The starting design is a nanobody modelled with all three CDR loops against its target, a putative restriction endonuclease domain-containing protein from Cyanobacteriota. Structures and outcomes here come from computation, not from measurement.

Target sequence: MVEAVSQLMTLEEFWDWYPDGYGRYELRNGVPIEMQPTGTHGQVGGFLSAELVVEIKRLQLPYIIPLEALIKPINTDKSAYNPDVTVLDQTALEDEPFWKKRSTITFGKSIRVAIEVVSTNWRDDYGHKLMDYEALGIPEYWIVDYLGLGGRRYIGSPKQPTFSVYQLVDGEYQGQQFRGSDRVISPTFPELNLTAEQVFAAGM

Starting nanobody, numbered sequentially rather than by an antibody scheme: QVQLVESGGGLVQAGGSLRLSCAASGFTSSILLMAWYRQAPGKEREWVAAIITKDGDTKYADSVKGRFTISRDNAKNTVYLQMNSLKPEDTAVYYCYVLSANDYWGQGTQVTVSA

The two are predicted to dock like this:
Amino acid sequence: MVEAVSQLMTLEEFWDWYPDGYGRYELRNGVPIEMQPTGTHGQVGGFLSAELVVEIKRLQLPYIIPLEALIKPINTDKSAYNPDVTVLDQTALEDEPFWKKRSTITFGKSIRVAIEVVSTNWRDDYGHKLMDYEALGIPEYWIVDYLGLGGRRYIGSPKQPTFSVYQLVDGEYQGQQFRGSDRVISPTFPELNLTAEQVFAAGM
Amino acid sequence: QVQLVESGGGLVQAGGSLRLSCAASGFTSSILLMAWYRQAPGKEREWVAAIITKDGDTKYADSVKGRFTISRDNAKNTVYLQMNSLKPEDTAVYYCYVLSANDYWGQGTQVTVSA
Repeated sequence: MVEAVSQLMTLEEFWDWYPDGYGRYELRNGVPIEMQPTGTHGQVGGFLSAELVVEIKRLQLPYIIPLEALIKPINTDKSAYNPDVTVLDQTALEDEPFWKKRSTITFGKSIRVAIEVVSTNWRDDYGHKLMDYEALGIPEYWIVDYLGLGGRRYIGSPKQPTFSVYQLVDGEYQGQQFRGSDRVISPTFPELNLTAEQVFAAGM
Repeated sequence: QVQLVESGGGLVQAGGSLRLSCAASGFTSSILLMAWYRQAPGKEREWVAAIITKDGDTKYADSVKGRFTISRDNAKNTVYLQMNSLKPEDTAVYYCYVLSANDYWGQGTQVTVSA
């Protein structure tokens, strides 16, 4: 019998709890979860961050990619997500009340793209996070399934590496998927010159 | 059920003062922030002042800094906006805003500043 936690952690308690220094965490329904990515998972996220920063600088876009950003979903005070890569609109950050002190984004308009690199916990990426990012109004959400781990209902059969881009259209995500030599299409980065396999190869 | 009840709006001469109040009730989750926004005719709603409930930190838009003061009464979950040295450009509908599990907006109260 699992003994119930006497008090599930609120977002405010999570902020005070969050350790200084090493380690990245999410808060999921009151439970702090340490993120423990593999090196190859980190290589995919790092590759994407570098490519996007180059594009941001090339086009002089007002975006930044911080080392870490927490995202508060709606309808709860007990969750905070920590995407592998987050592209923020720098011009919106002054309006973010918890950004400077708590690295936390509360308004979807402050985020241009949230990016998850898939691991063994792929159900979160295709399930609750997709729904919560949609509800928050984040314009784009990318699921980078470089090992083809996602469920068949999401990435098809047979499974293969799949780069999913969800674009918010009239309040609902519409997804497009890219594989192999397909160029990744992103409204946020319309001139981005990357193929899905280039991204996946970063984790090989 | 969540309710935000605003009061204190009205007509005032330039240079005068008004105090807005917003009583918040029905919240089952912690209130993270209470704020005031305003919207003048034909313009977008803009942020005016905010107070972070946990530490009491306050923030102000540049246009009101030094003239407006936000404060709250924790016991009553009520936020106030003291508006001094009012100018005609402060004329707007003022909205109470609360960030908790979700965000919530009041119905608005009219402030009119005459020359």

The binder's L32, L33 and I52 gather around target F98, while its Y97 and L99 rest on target F107 and T106. Binder residues 100–102 hydrogen-bond to target K72 and N75, and the binder's K54 and D57 form salt bridges with target D16 and K101. This design is the first reference, the best so far against which each variant is judged.

## I52W/A101D/N102S

Is I52W/A101D/N102S a predicted upgrade or downgrade? A large downgrade. In the reference, I52 touches target F98, and A101 and N102 hydrogen-bond to target N75. The variant has no reliable pose, so the responsible edit is unclear.

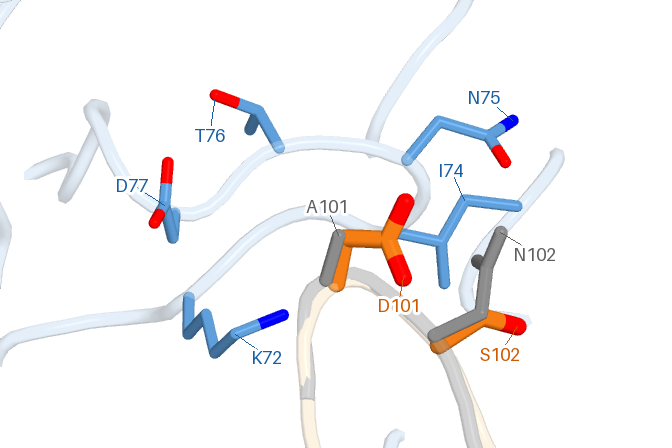
A101D/N102S laid onto the earlier pose near target K72 and I74–D77, with old side chains gray, new ones orange and target residues blue. These views use one predicted model apiece and draw its polar contacts as dashes; the text goes by what most predictions agree on, which may be fewer bonds.

## I52W

Could you tell me whether I52W alone is predicted to bind more tightly or more loosely? Much more loosely. Isoleucine's contact with target F98 gives way to an uncertain pose, suggesting that this design does not readily accommodate the larger ring.

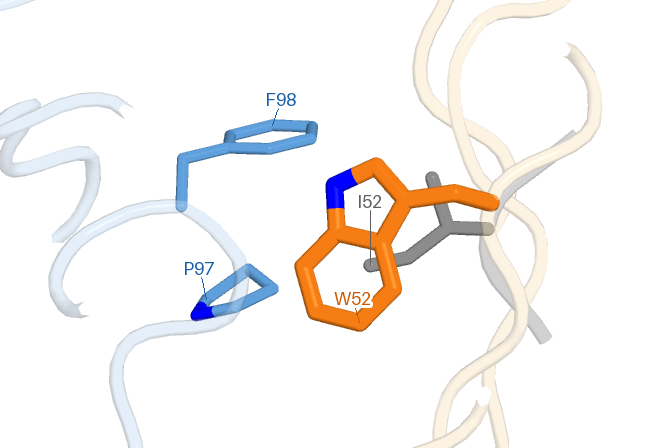
I52W beside target P97 and F98.

## Y97T

Would Y97T disrupt binding? Yes, severely, in the prediction. The CDR3 tyrosine lies against target F107, and the variant finds no dependable placement. Threonine is probably too short to replace that ring contact.

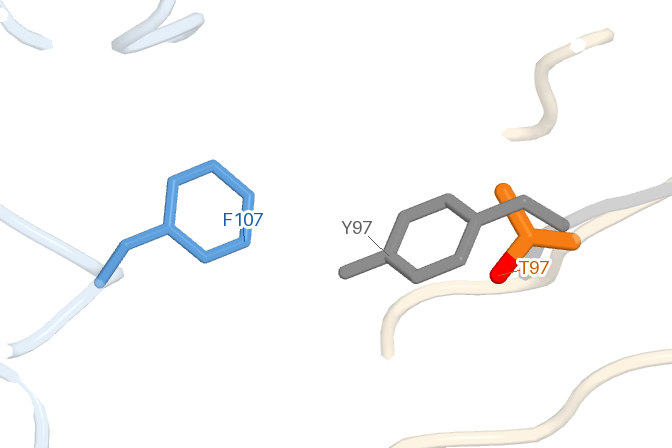
Y97T laid onto the earlier pose near target F107.

## I52W/D103Q

Can I order I52W/D103Q without worrying about losing binding? Going by the prediction, yes: binding should improve, and this becomes the reference. W52 keeps the contact with target F98, adds packing on P97 and K101, and hydrogen-bonds to P97's backbone. Where D103 has no lasting contact, Q103 bonds to the target's T106 backbone and touches F107. Since I52W alone fares badly, the longer, neutral glutamine seems to secure a pose in which tryptophan is useful.

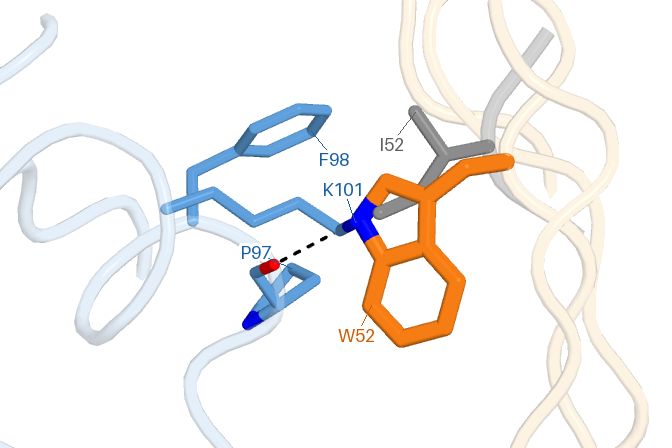
I52W among target P97, F98 and K101.

## S29R/D55F/Y97R

Is S29R/D55F/Y97R expected to be an upgrade or a downgrade? A large downgrade, with no trustworthy pose. In the reference, S29 hydrogen-bonds to target D77, D55 pairs with target K101, and Y97 covers target F107. Losing a charge pair or putting charge against a hydrophobic ring could each be costly.

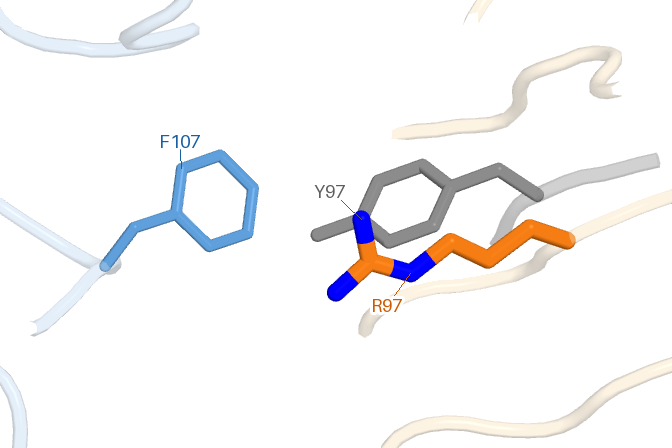
Y97R near target F107.

## D55Y/L99D

Does D55Y/L99D bind more tightly or more loosely in the model? Neither; it binds about as well, and the reference stays. Y55 gives up the salt bridge to target K101. D99 loses leucine's contact with target T106, but keeps F98 and pairs with K72. The binder's framework residues Y37 and W47 also gain bonds to target D95, so gains may offset losses.

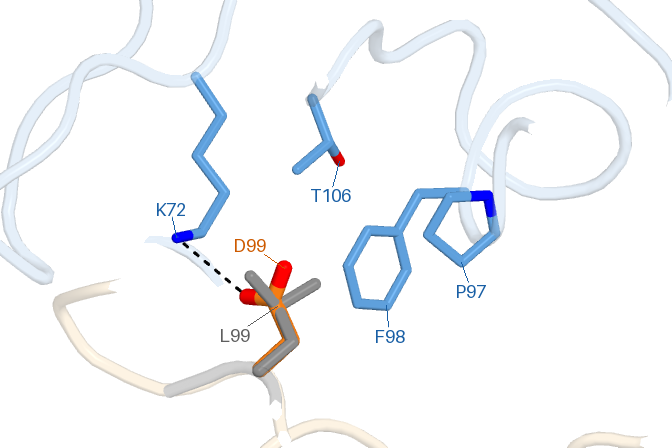
L99D with target K72, P97, F98 and T106.

## K59R/L99V

Would K59R/L99V disrupt predicted binding? Yes, badly. R59 loses lysine's hydrogen bond to the target's E94 backbone and remains near the like-charged target K100. The shorter V99 still touches target F98 but no longer reaches T106. The binder's S29 also lets go of target D77, and new framework contacts apparently fail to compensate.

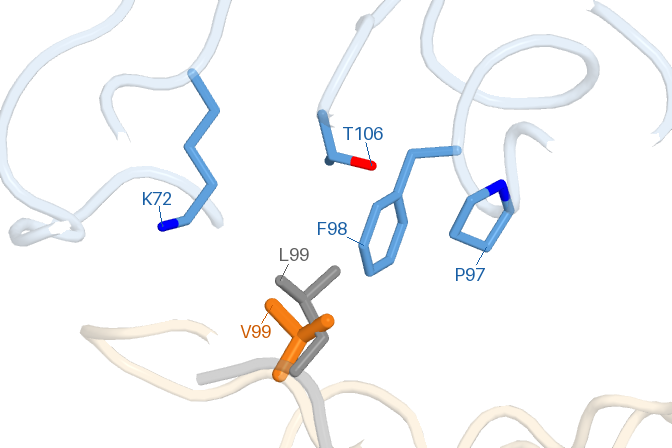
L99V with target K72, P97, F98 and T106.

## D55Y

Can I safely order D55Y on its own? No, predicted binding drops sharply. The edit removes a salt bridge to target K101, and no clear pose emerges. Its earlier harmlessness therefore seems to depend on L99D, perhaps through the replacement salt bridge to target K72.

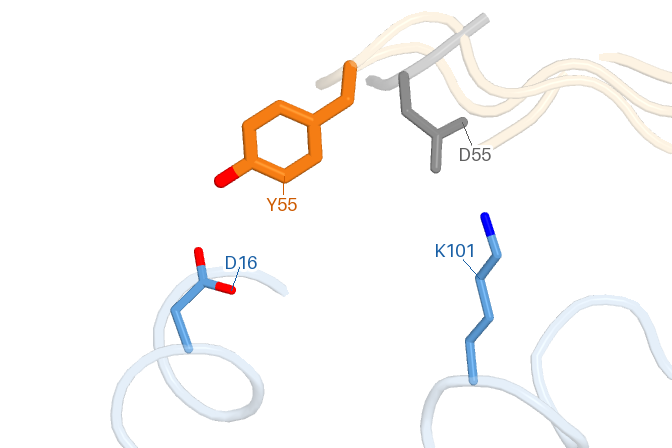
D55Y near target D16 and K101.

## L99I

Is L99I a modelled upgrade or downgrade? A large downgrade. Leucine spans target F98 and T106, while the isoleucine variant has no convincing pose. Isoleucine, like valine, branches right beside the backbone, a shape that may suit this site poorly.

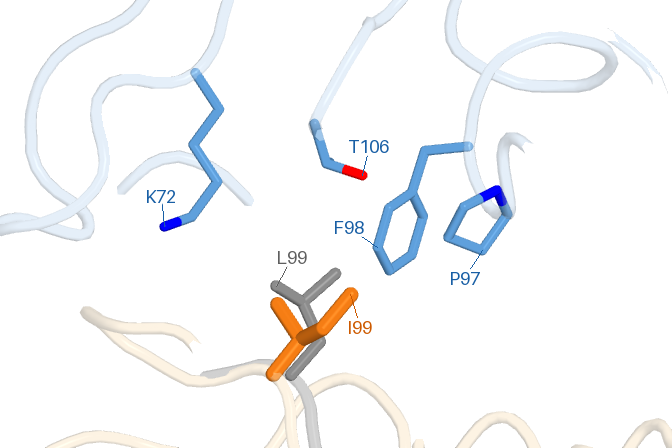
L99I with target K72, P97, F98 and T106.

## L32I/K54R/D55A

Should I expect L32I/K54R/D55A to bind more tightly or more loosely? Far more loosely, by prediction, with an unresolved pose. In the reference, L32 nestles against target E12, W15 and F98, while K54 and D55 pair with target D16 and K101. Alanine cannot keep the latter bridge, though the two conservative edits may also contribute.

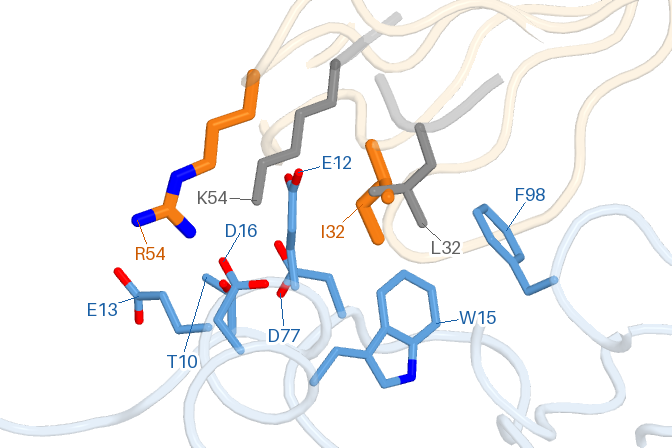
L32I/K54R near target E12, W15, D16 and F98.

## A101D

Would A101D disrupt binding? No, it enhances predicted binding and joins the reference. D101 keeps alanine's backbone hydrogen bonds to target K72, N75 and T76 and still touches T76, though no longer D77. No new contact explains the gain. Bonding through the backbone may simply leave the side chain free to vary.

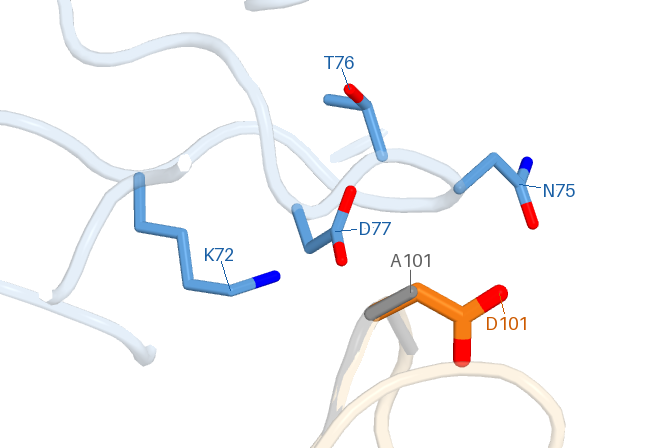
A101D beside target K72, N75, T76 and D77.

## T53V/Y97F/L99M

Can I order T53V/Y97F/L99M without fear of losing binding? On the model's evidence, yes: binding should improve, and all three edits are carried forward. Binder position 53 makes no sustained contact before or after. F97 stays on target F107, so tyrosine's hydroxyl looks dispensable. M99 keeps leucine's contacts with target F98 and T106 and adds F107. Its flexible, unbranched chain plausibly fills this patch better, although no variant isolates it.

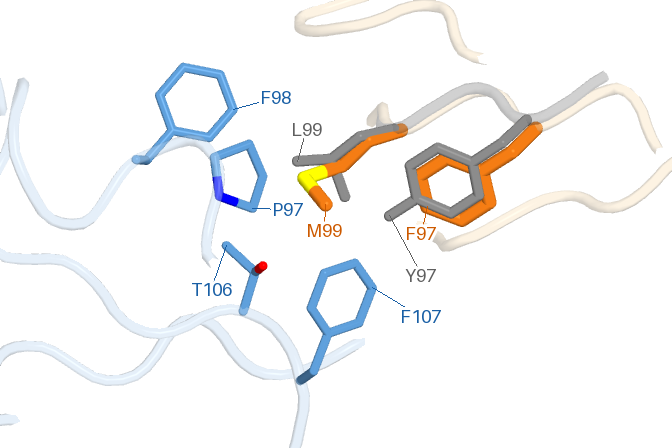
Y97F/L99M against target P97, F98, T106 and F107.

## S29Y/N102H

Is S29Y/N102H an upgrade or a downgrade in the prediction? A large downgrade. Y29 still touches target D77 and H102 touches target N75, but the hydrogen bonds that serine and asparagine make to them are gone. Small polar groups appear to suit these sites better than rings.

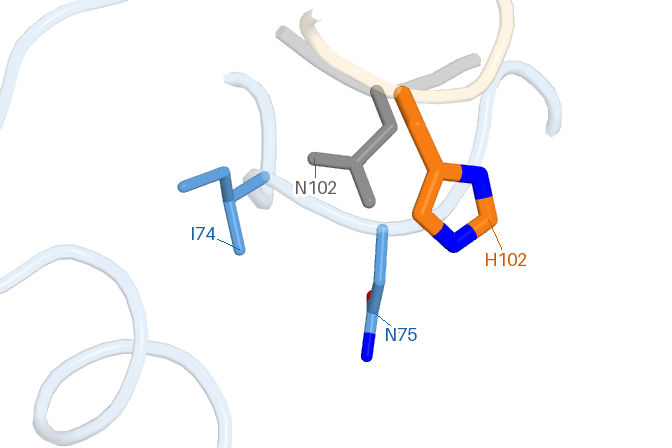
N102H beside target I74 and N75.

## L32I/L33K/S100E

Could you say whether L32I/L33K/S100E is predicted to bind more tightly or more loosely? Much more loosely, and without a credible pose. Both CDR1 leucines contact target F98 in the reference, and S100 bonds through its backbone to target K72. Lysine beside the nonpolar target P97 and F98 is one suspect, but the edits cannot be separated.

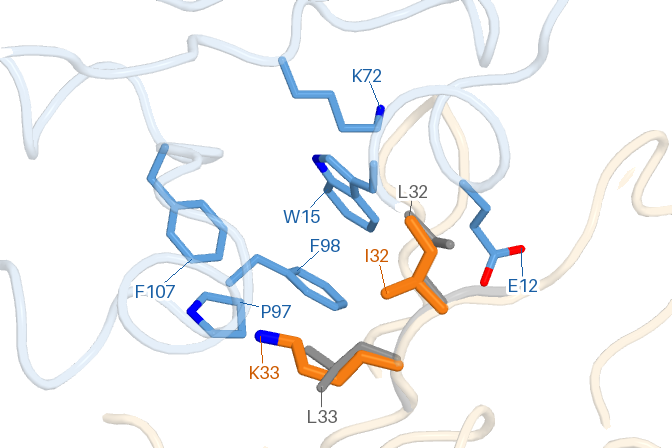
L32I/L33K laid onto the earlier pose near target E12, W15, P97 and F98.

## S29P/W52L/S100R

Would S29P/W52L/S100R disrupt modelled binding? Yes, greatly. P29 loses touch with target D77. L52 retains only target F98, giving up tryptophan's hydrogen bond and wider packing, and the binder's L32 and D55 lose contacts too. R100 keeps its backbone bond to target K72 and adds a salt bridge to D77, apparently too little in exchange.

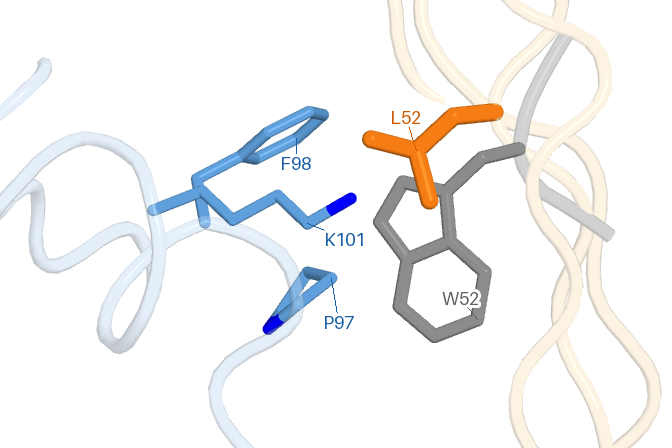
W52L with target P97, F98 and K101.

## L33R

Can I order L33R and count on keeping binding? No, predicted binding falls steeply and the pose becomes uncertain. L33 lies against target P97 and F98, where burying a charge is probably costly, consistent with the earlier lysine variant.

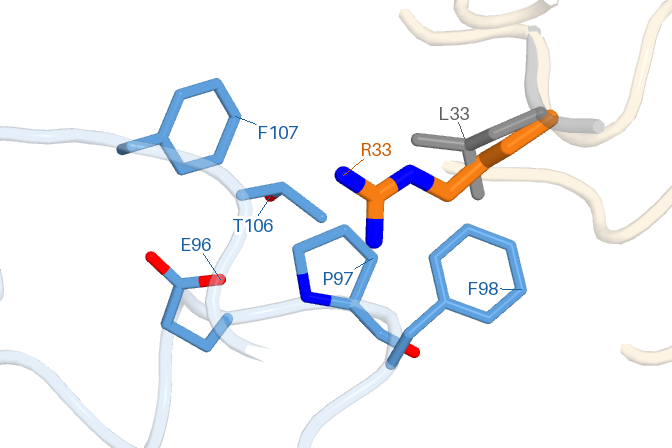
L33R laid onto the earlier pose near target E96, P97, F98, T106 and F107.

## F97W/N102Y

Is F97W/N102Y a computed upgrade or downgrade? A large downgrade, with no well-defined pose. The reference's F97 meets target F107 and its N102 hydrogen-bonds to target N75. Either larger side chain might crowd its site.

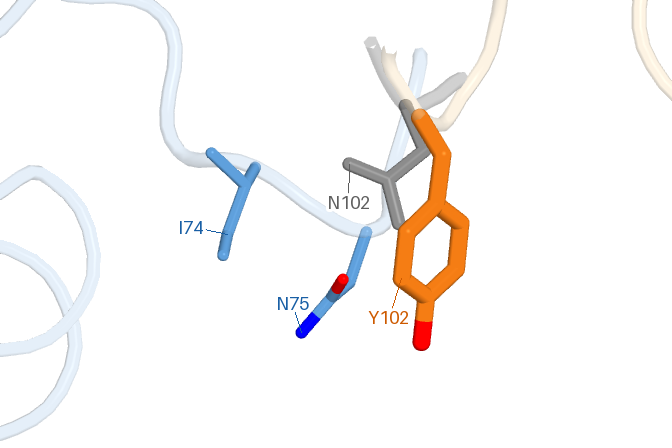
N102Y near target I74 and N75.

## What the target wants

The best design carries I52W/T53V/Y97F/L99M/A101D/D103Q. It has a confidently modelled interface and is predicted to bind far better than the start.

Final sequence: QVQLVESGGGLVQAGGSLRLSCAASGFTSSILLMAWYRQAPGKEREWVAAIWVKDGDTKYADSVKGRFTISRDNAKNTVYLQMNSLKPEDTAVYYCFVMSDNQYWGQGTQVTVSA

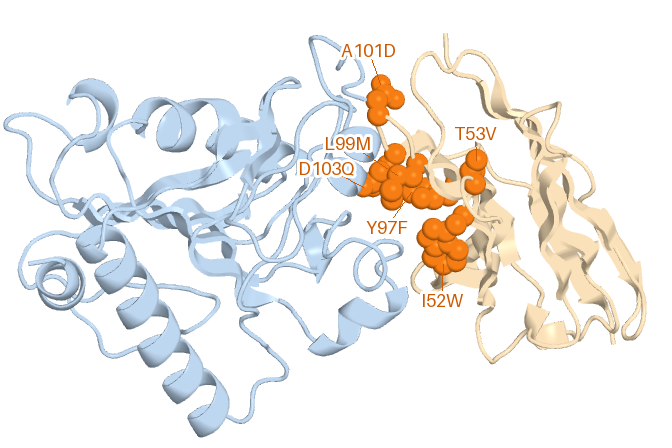
The final complex, with the target pale blue, the binder pale orange and side chains that differ from the start as orange spheres.

The predictions favor hydrophobic cover over target P97, F98 and F107. On the binder, that means leucines at 32 and 33, phenylalanine or tyrosine at 97, methionine or leucine at 99, and tryptophan at 52 when accompanied by Q103.

Around that core, they favor the binder's small hydrogen-bonding S29 and N102, a CDR3 backbone bonded to target K72, N75 and T76, and aspartate at 101. The best design also keeps K54 paired with target D16, and D55 and D57 with target K101.

Single edits argue against arginine at binder position 33, threonine at 97, isoleucine at 99 and an uncompensated loss of D55. Combined edits also suggest, less firmly, avoiding bulky rings at 29 and 102.